The starting design is a helical minibinder of 63 residues, set against the protein ElaA. All structures and binding outcomes described here come from computation, and none has been measured.

Target sequence: MPIEWEFKRFEELTTFQLFEIYKLRTAIFVVEQNCPYQEVDDKDLKAVHVMGYTNGKLVAYCRILPKGISYDEVSIGRVAVDKAYRKFGYGRELMWQAIEYINQKMKTQAIRISAQLYLKEFYESLGFRQQKEEYLEDGIPHIEMLKGKA

Starting sequence: MTMLEASKRLAERTRVADPALGDRFKREVERIRSPGEAERVFAAMSKELLRRGYADVFFSLAR

The predicted pose of the binder on its target:
């Protein structure tokens, strides 16, 4: 099923879109992962919000953070796909859309992420490479990865 | 969370997307007897998920 992609700064989001974003994110990062934490943070105010819709439903989401917010480089985080839609490759398509936006609209190439170790090969297929030793986040091994040059 | 708990949750999430694969993973998780086994099982499930194009099944793709 085709995905309709939207890119909005925080102040451009409708209240309905903001609601749908936080509903999707908390369902995944707090409830499904059983990880109580302050999932909604101030970085959202500075992000480009990437939204993927099918039949009017938000099914894929990530946020793009400008340089200097989480890392010196632009970063992508809060990568989420609705649990009913995880067999269609939407996460890869979402990352591709975010990377294209960074390259074409923000005119920059370097992108840094914090990724689960076990997704290393997935992100390598998108051009990311591990930069540092692994570390634990919520008990799960993670690695910083960089795509492009600074 | 422990790697055992992570493995159980990955199998459950897999079942939503692919019931047969998820059931197979549940049986593999049920045989875990140590933290080292949990890591190996999680890694094996992860490889199979990626091979099948199921990266989206993981807890999060990136925070």

The binder's fourth helix brings A55 and F58 against the target's F122 and L119, while its D56 hydrogen-bonds to the target backbone at Y90 and G91. Binder residues M3, F42, A43 and S46, from the first and third helices, gather around the target's Y118. Salt bridges join the binder's R13 and R63 to the target's E32 and E137, respectively.

The first mutant, R9I, replaces a first-helix arginine that only grazes the target's E32 and N34. Predicted binding is essentially unchanged, and the starting design remains the running best. The isoleucine rests against the target's Q33, a gain perhaps offset by the loss of the binder's R63 salt bridge.

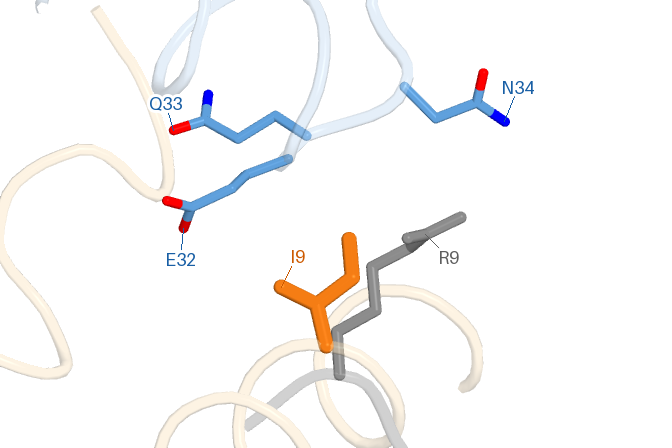
R9I is shown with the old side chain in gray, the new one in orange, and target residues E32, Q33 and N34 in blue. In every panel, a dashed line is a polar contact in that particular model; the discussion ignores those that don't recur across predictions.

One helical turn along, R13N replaces an arginine that pairs with the target's E32 and lies close to the target's positively charged R86. The change is predicted to stabilize the complex, and this mutant becomes the running best. The asparagine hardly reaches E32, but the binder's S60 now hydrogen-bonds to it, and binder residues V16 and A62 gain contacts with the target's K83 and Q116. Relief of the repulsion between arginines probably outweighs the lost salt bridge.

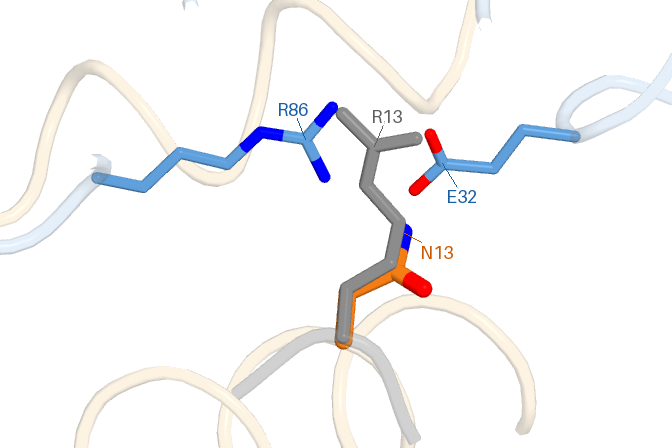
R13N is shown beside target residues E32 and R86.

In the binder's tail, A62F enlarges an alanine that touches the target's Q116 and I140 and makes backbone hydrogen bonds to Q33 and Q116. The mutant is expected to be a weaker binder and is set aside. The phenylalanine still touches Q116 and I140, but both hydrogen bonds disappear, suggesting that the ring displaces the backbone.

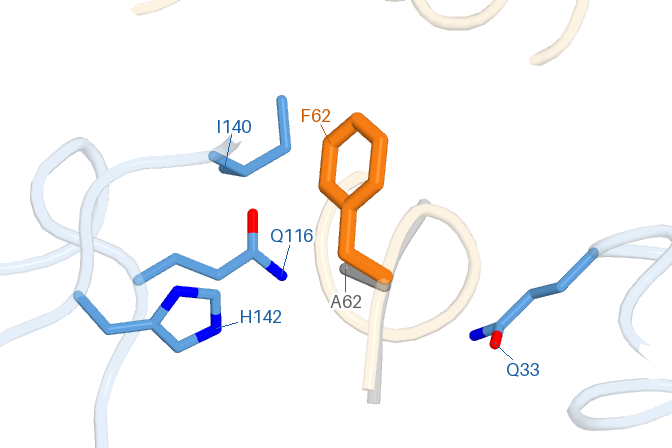
A62F is shown among target residues Q33, Q116, I140 and H142.

R63F changes the terminal arginine, which lies against the target's Y37 and pairs with E137. This is predicted to weaken binding, so arginine stays. The ring meets E137 with no salt bridge and loses Y37, while the binder's A62 loses its hydrogen bond to the target's Q116. A nonpolar ring is plausibly a poor neighbor for a carboxylate.

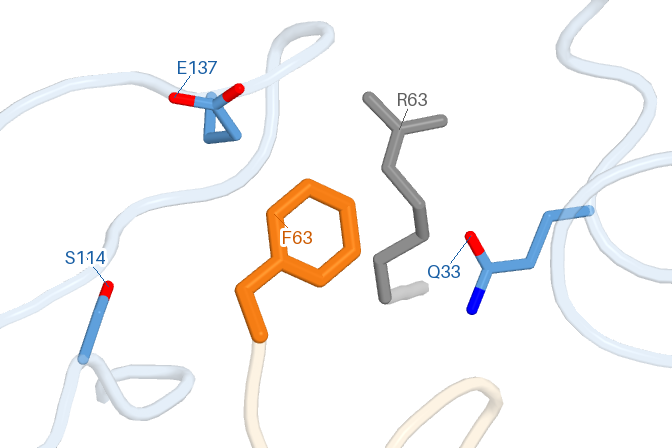
R63F is shown near target residues Q33, S114 and E137, with the old binder laid onto the new pose.

R63K puts lysine in place of the same arginine, beside the target's Y37 and E137. The predicted stability of the complex is about the same, and the change is not kept. Lysine retains the Y37 contact and pairs with the target's D138 instead, apparently an even exchange of acidic partners.

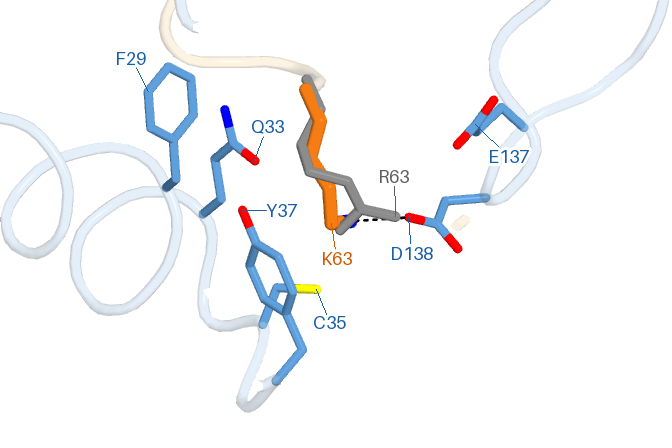
R63K is shown with target residues including Y37, E137 and D138.

Near the other end of the binder, M3N replaces a methionine that leans on the target's Y118. The mutant is predicted to bind far worse and is dropped. Asparagine scarcely reaches the tyrosine, and the binder's S46 also loses touch with it. A short polar side chain probably cannot supply the nonpolar cover that methionine gives this surface.

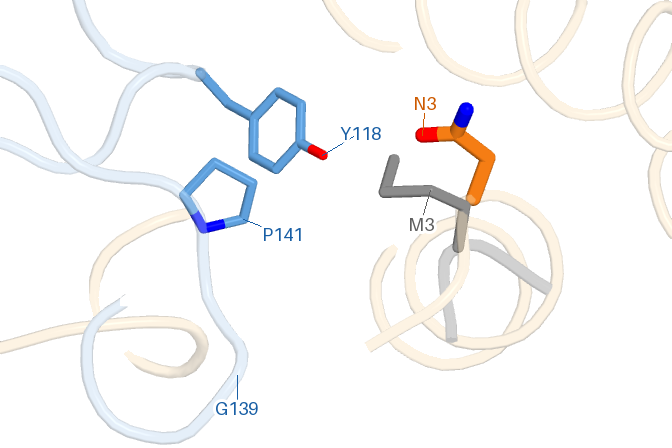
M3N is shown near target residues Y118, G139 and P141.

In the third helix, L50F changes a leucine in faint contact with the target's Y118, L119, E121 and F122. The change is predicted to destabilize the complex, and leucine is retained. The ring makes fuller contact with E121 and F122, but the binder's F58 and F59 lose backbone hydrogen bonds to the target's Q116 and Q33. The added bulk may unseat the fourth helix.

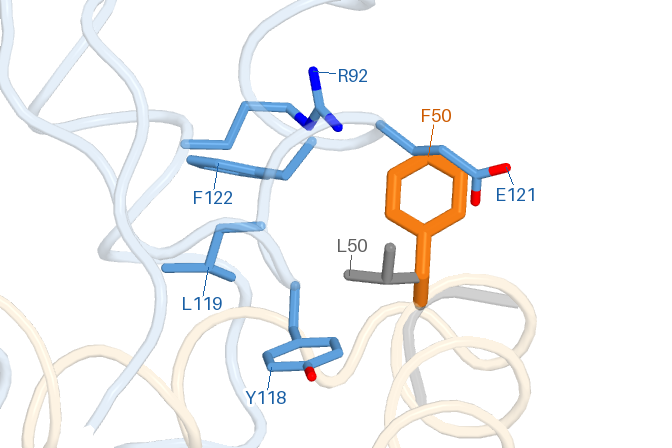
L50F is shown among target residues R92, Y118, L119, E121 and F122.

F58H alters a fourth-helix residue that sits against the target's L119 and hydrogen-bonds through its backbone to Q116. The result is expected to be a much weaker binder and is discarded. Histidine only brushes the target's R86 and Q116, and the binder's F59 also leaves L119. The polar ring seems ill suited to this hydrophobic patch.

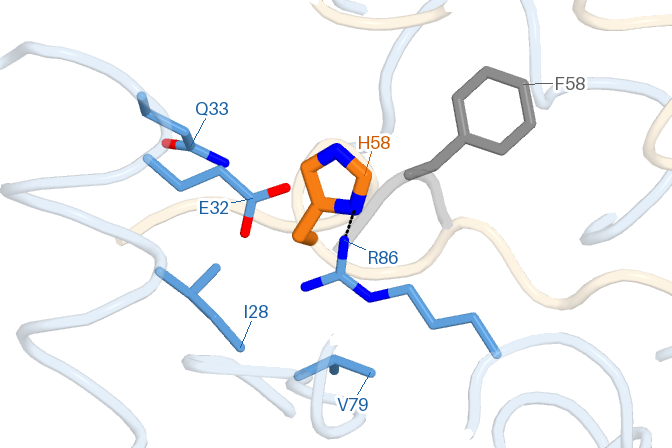
F58H is shown with target residues I28, E32, Q33, V79 and R86, with the old binder laid onto the new pose.

R9W returns to the first helix, where the arginine of the running best hydrogen-bonds to the backbone of the target's Q33. This mutant is predicted to bind worse, so R9 remains. Tryptophan bonds to the target backbone at E32 instead, while the binder's S60 and A62 lose contacts. Since isoleucine makes little difference in the starting design, the cost may lie in bulk more than in lost charge.

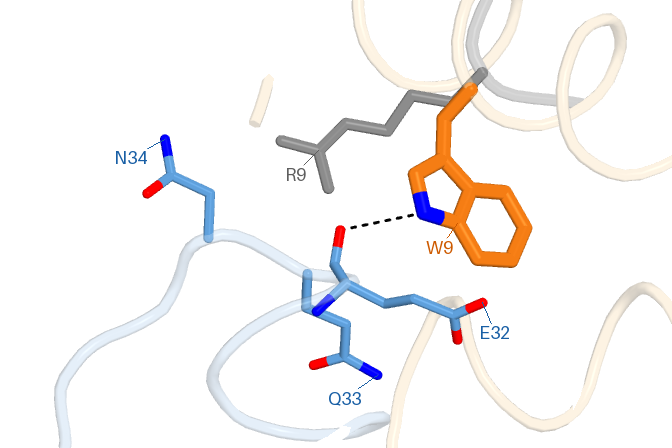
R9W is shown beside target residues E32, Q33 and N34.

S60L replaces a fourth-helix serine that hydrogen-bonds to the target's E32 and R86. It is predicted to weaken binding and is not carried forward. Leucine touches both residues and reaches the target's I28, but its side chain forms no hydrogen bonds. Covering charged groups without offering them a polar partner is the likely penalty.

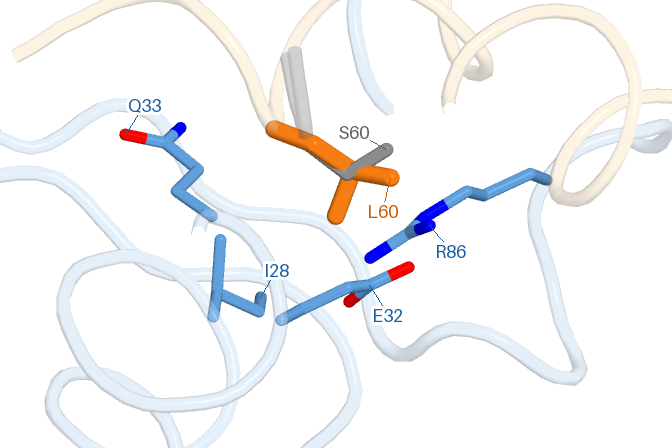
S60L is shown among target residues I28, E32, Q33 and R86.

F58L revisits the phenylalanine that contacts the target's L119 and Q116. The mutant is expected to be a stronger binder and becomes the running best, carrying R13N as well. Leucine preserves both contacts, and the binder's N13 and A43 gain contacts with the target's E32 and Y118, although the binder's F59 loses some of its own. Taken with the histidine result, this suggests that the site favors a nonpolar side chain but needs no ring.

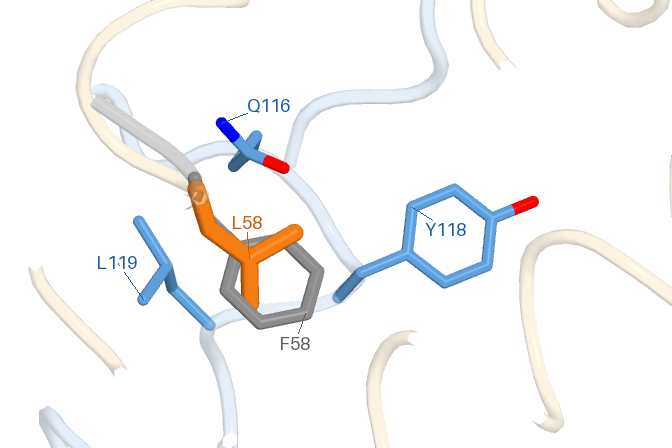
F58L is shown with target residues Q116, Y118 and L119.

D56F replaces the aspartate that lies against the target's V81 and R86 and hydrogen-bonds to the backbone at Y90 and G91. The change is predicted to destabilize the complex severely and is rejected. The binder shifts, the new ring meets the target's L119, and binder residues S46, A55 and L58 lose contacts. The carboxylate probably anchors the binder by accepting hydrogen bonds at the start of a target helix, which phenylalanine cannot do.

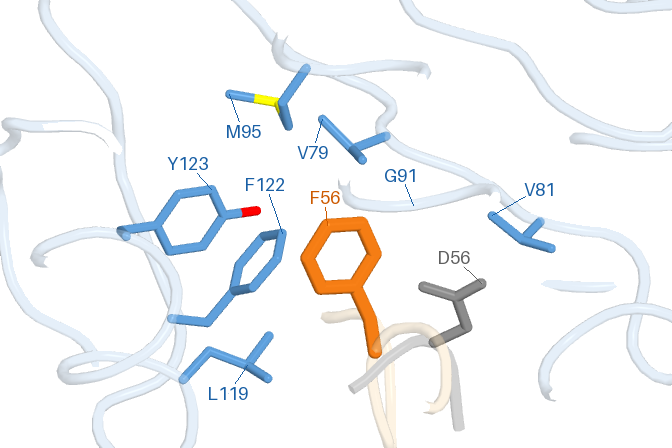
D56F is shown with target residues including V81, G91, L119 and F122.

S46E lengthens and charges a third-helix residue that adjoins the target's Y118. This is predicted to weaken binding greatly, and serine stays. Glutamate still touches the tyrosine, but the binder's A43 no longer does, and the binder's L58 loses its backbone bond to the target's Q116. Crowding or a partly buried charge could be responsible.

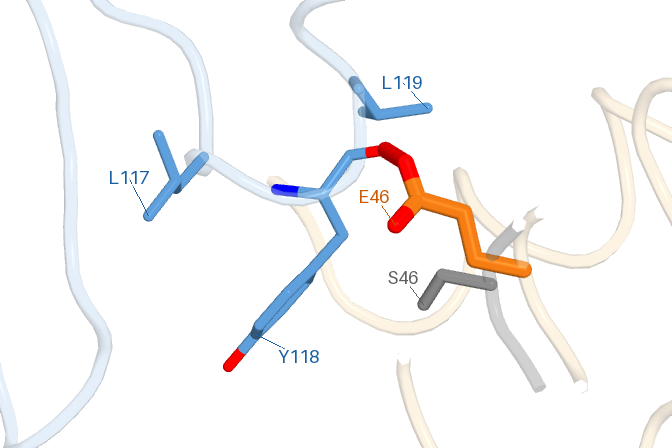
S46E is shown beside target residues L117, Y118 and L119.

A turn earlier in that helix, F42V changes another neighbor of the target's Y118. The mutant is predicted to bind better, and F42V joins R13N and F58L in the running best. Valine keeps the Y118 contact, which the binder's L58 now shares while A43 and M3 give it up. M3 meets the target's I140 instead, and the binder's S60 hydrogen-bonds to the target's R86. The smaller side chain may let the surrounding interface settle more comfortably.

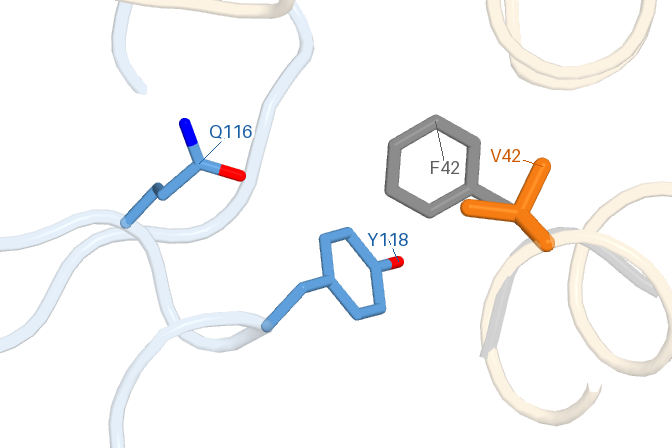
F42V is shown with target residues Q116 and Y118.

F59L changes a fourth-helix phenylalanine nestled among the target's V79, G91, L119 and F122. Binding is predicted to be much the same, leaving the running best in place. Leucine keeps only V79 and L119, which may be the contacts that matter most here.

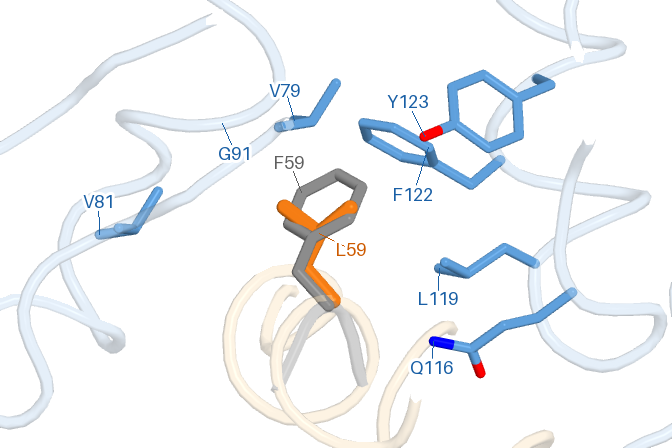
F59L is shown with target residues including V79, G91, L119 and F122.

R63N replaces the terminal arginine, which now touches the target's F29 and Y37, bonds through its backbone to Q33, and pairs with E137 near the like-charged R78. The change is predicted neither to strengthen nor to weaken binding appreciably, and it is not adopted. Asparagine keeps F29, hydrogen-bonds to Y37 and makes a backbone bond to the target's H142. These bonds and the reduced repulsion may compensate for the salt bridge.

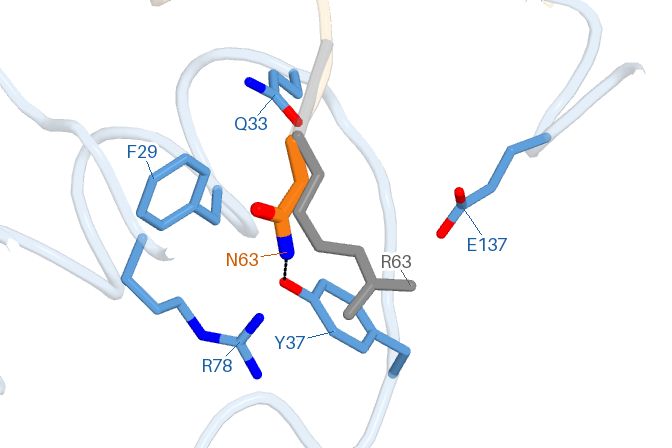
R63N is shown among target residues F29, Q33, Y37, R78 and E137.

The best design overall carries R13N, F42V and F58L. It is expected to be a much stronger binder than the starting design, and its interface is modelled with confidence.

Final sequence: MTMLEASKRLAENTRVADPALGDRFKREVERIRSPGEAERVVAAMSKELLRRGYADVLFSLAR

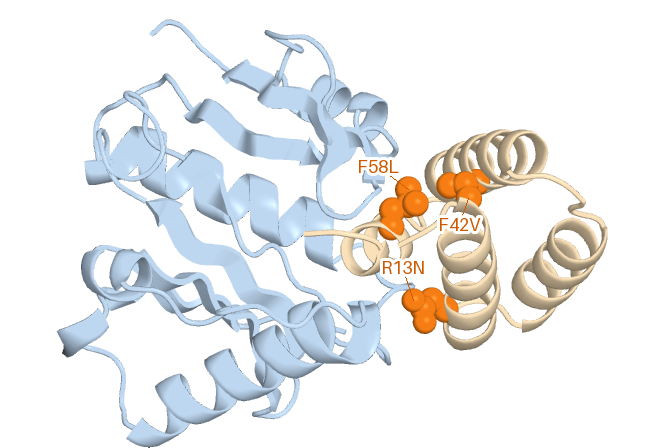
The final complex is shown with the target in pale blue, the binder in pale orange, and the side chains from R13N, F42V and F58L as orange spheres.

Against ElaA, the predictions favor a fourth helix that combines polar anchors with nonpolar contacts. Binder position 56 suits an aspartate bonded to the target backbone at Y90 and G91, and position 60 a serine between the target's E32 and R86. Facing the target's L119, position 58 does best with leucine and poorly with histidine, while position 59 accepts phenylalanine or leucine. Around the target's Y118 and I140, the favored binder residues are a compact valine at 42, a small uncharged serine at 46 and a nonpolar methionine at 3.

Salt bridges appear less important: neutral asparagine is preferred to arginine at binder position 13, near the target's R86, and position 63 tolerates arginine, lysine or asparagine, though not phenylalanine. The predictions argue against large aromatic side chains at binder positions 9, 50 and 62, and against trading the hydrogen bonds at 56 and 60 for hydrophobic bulk.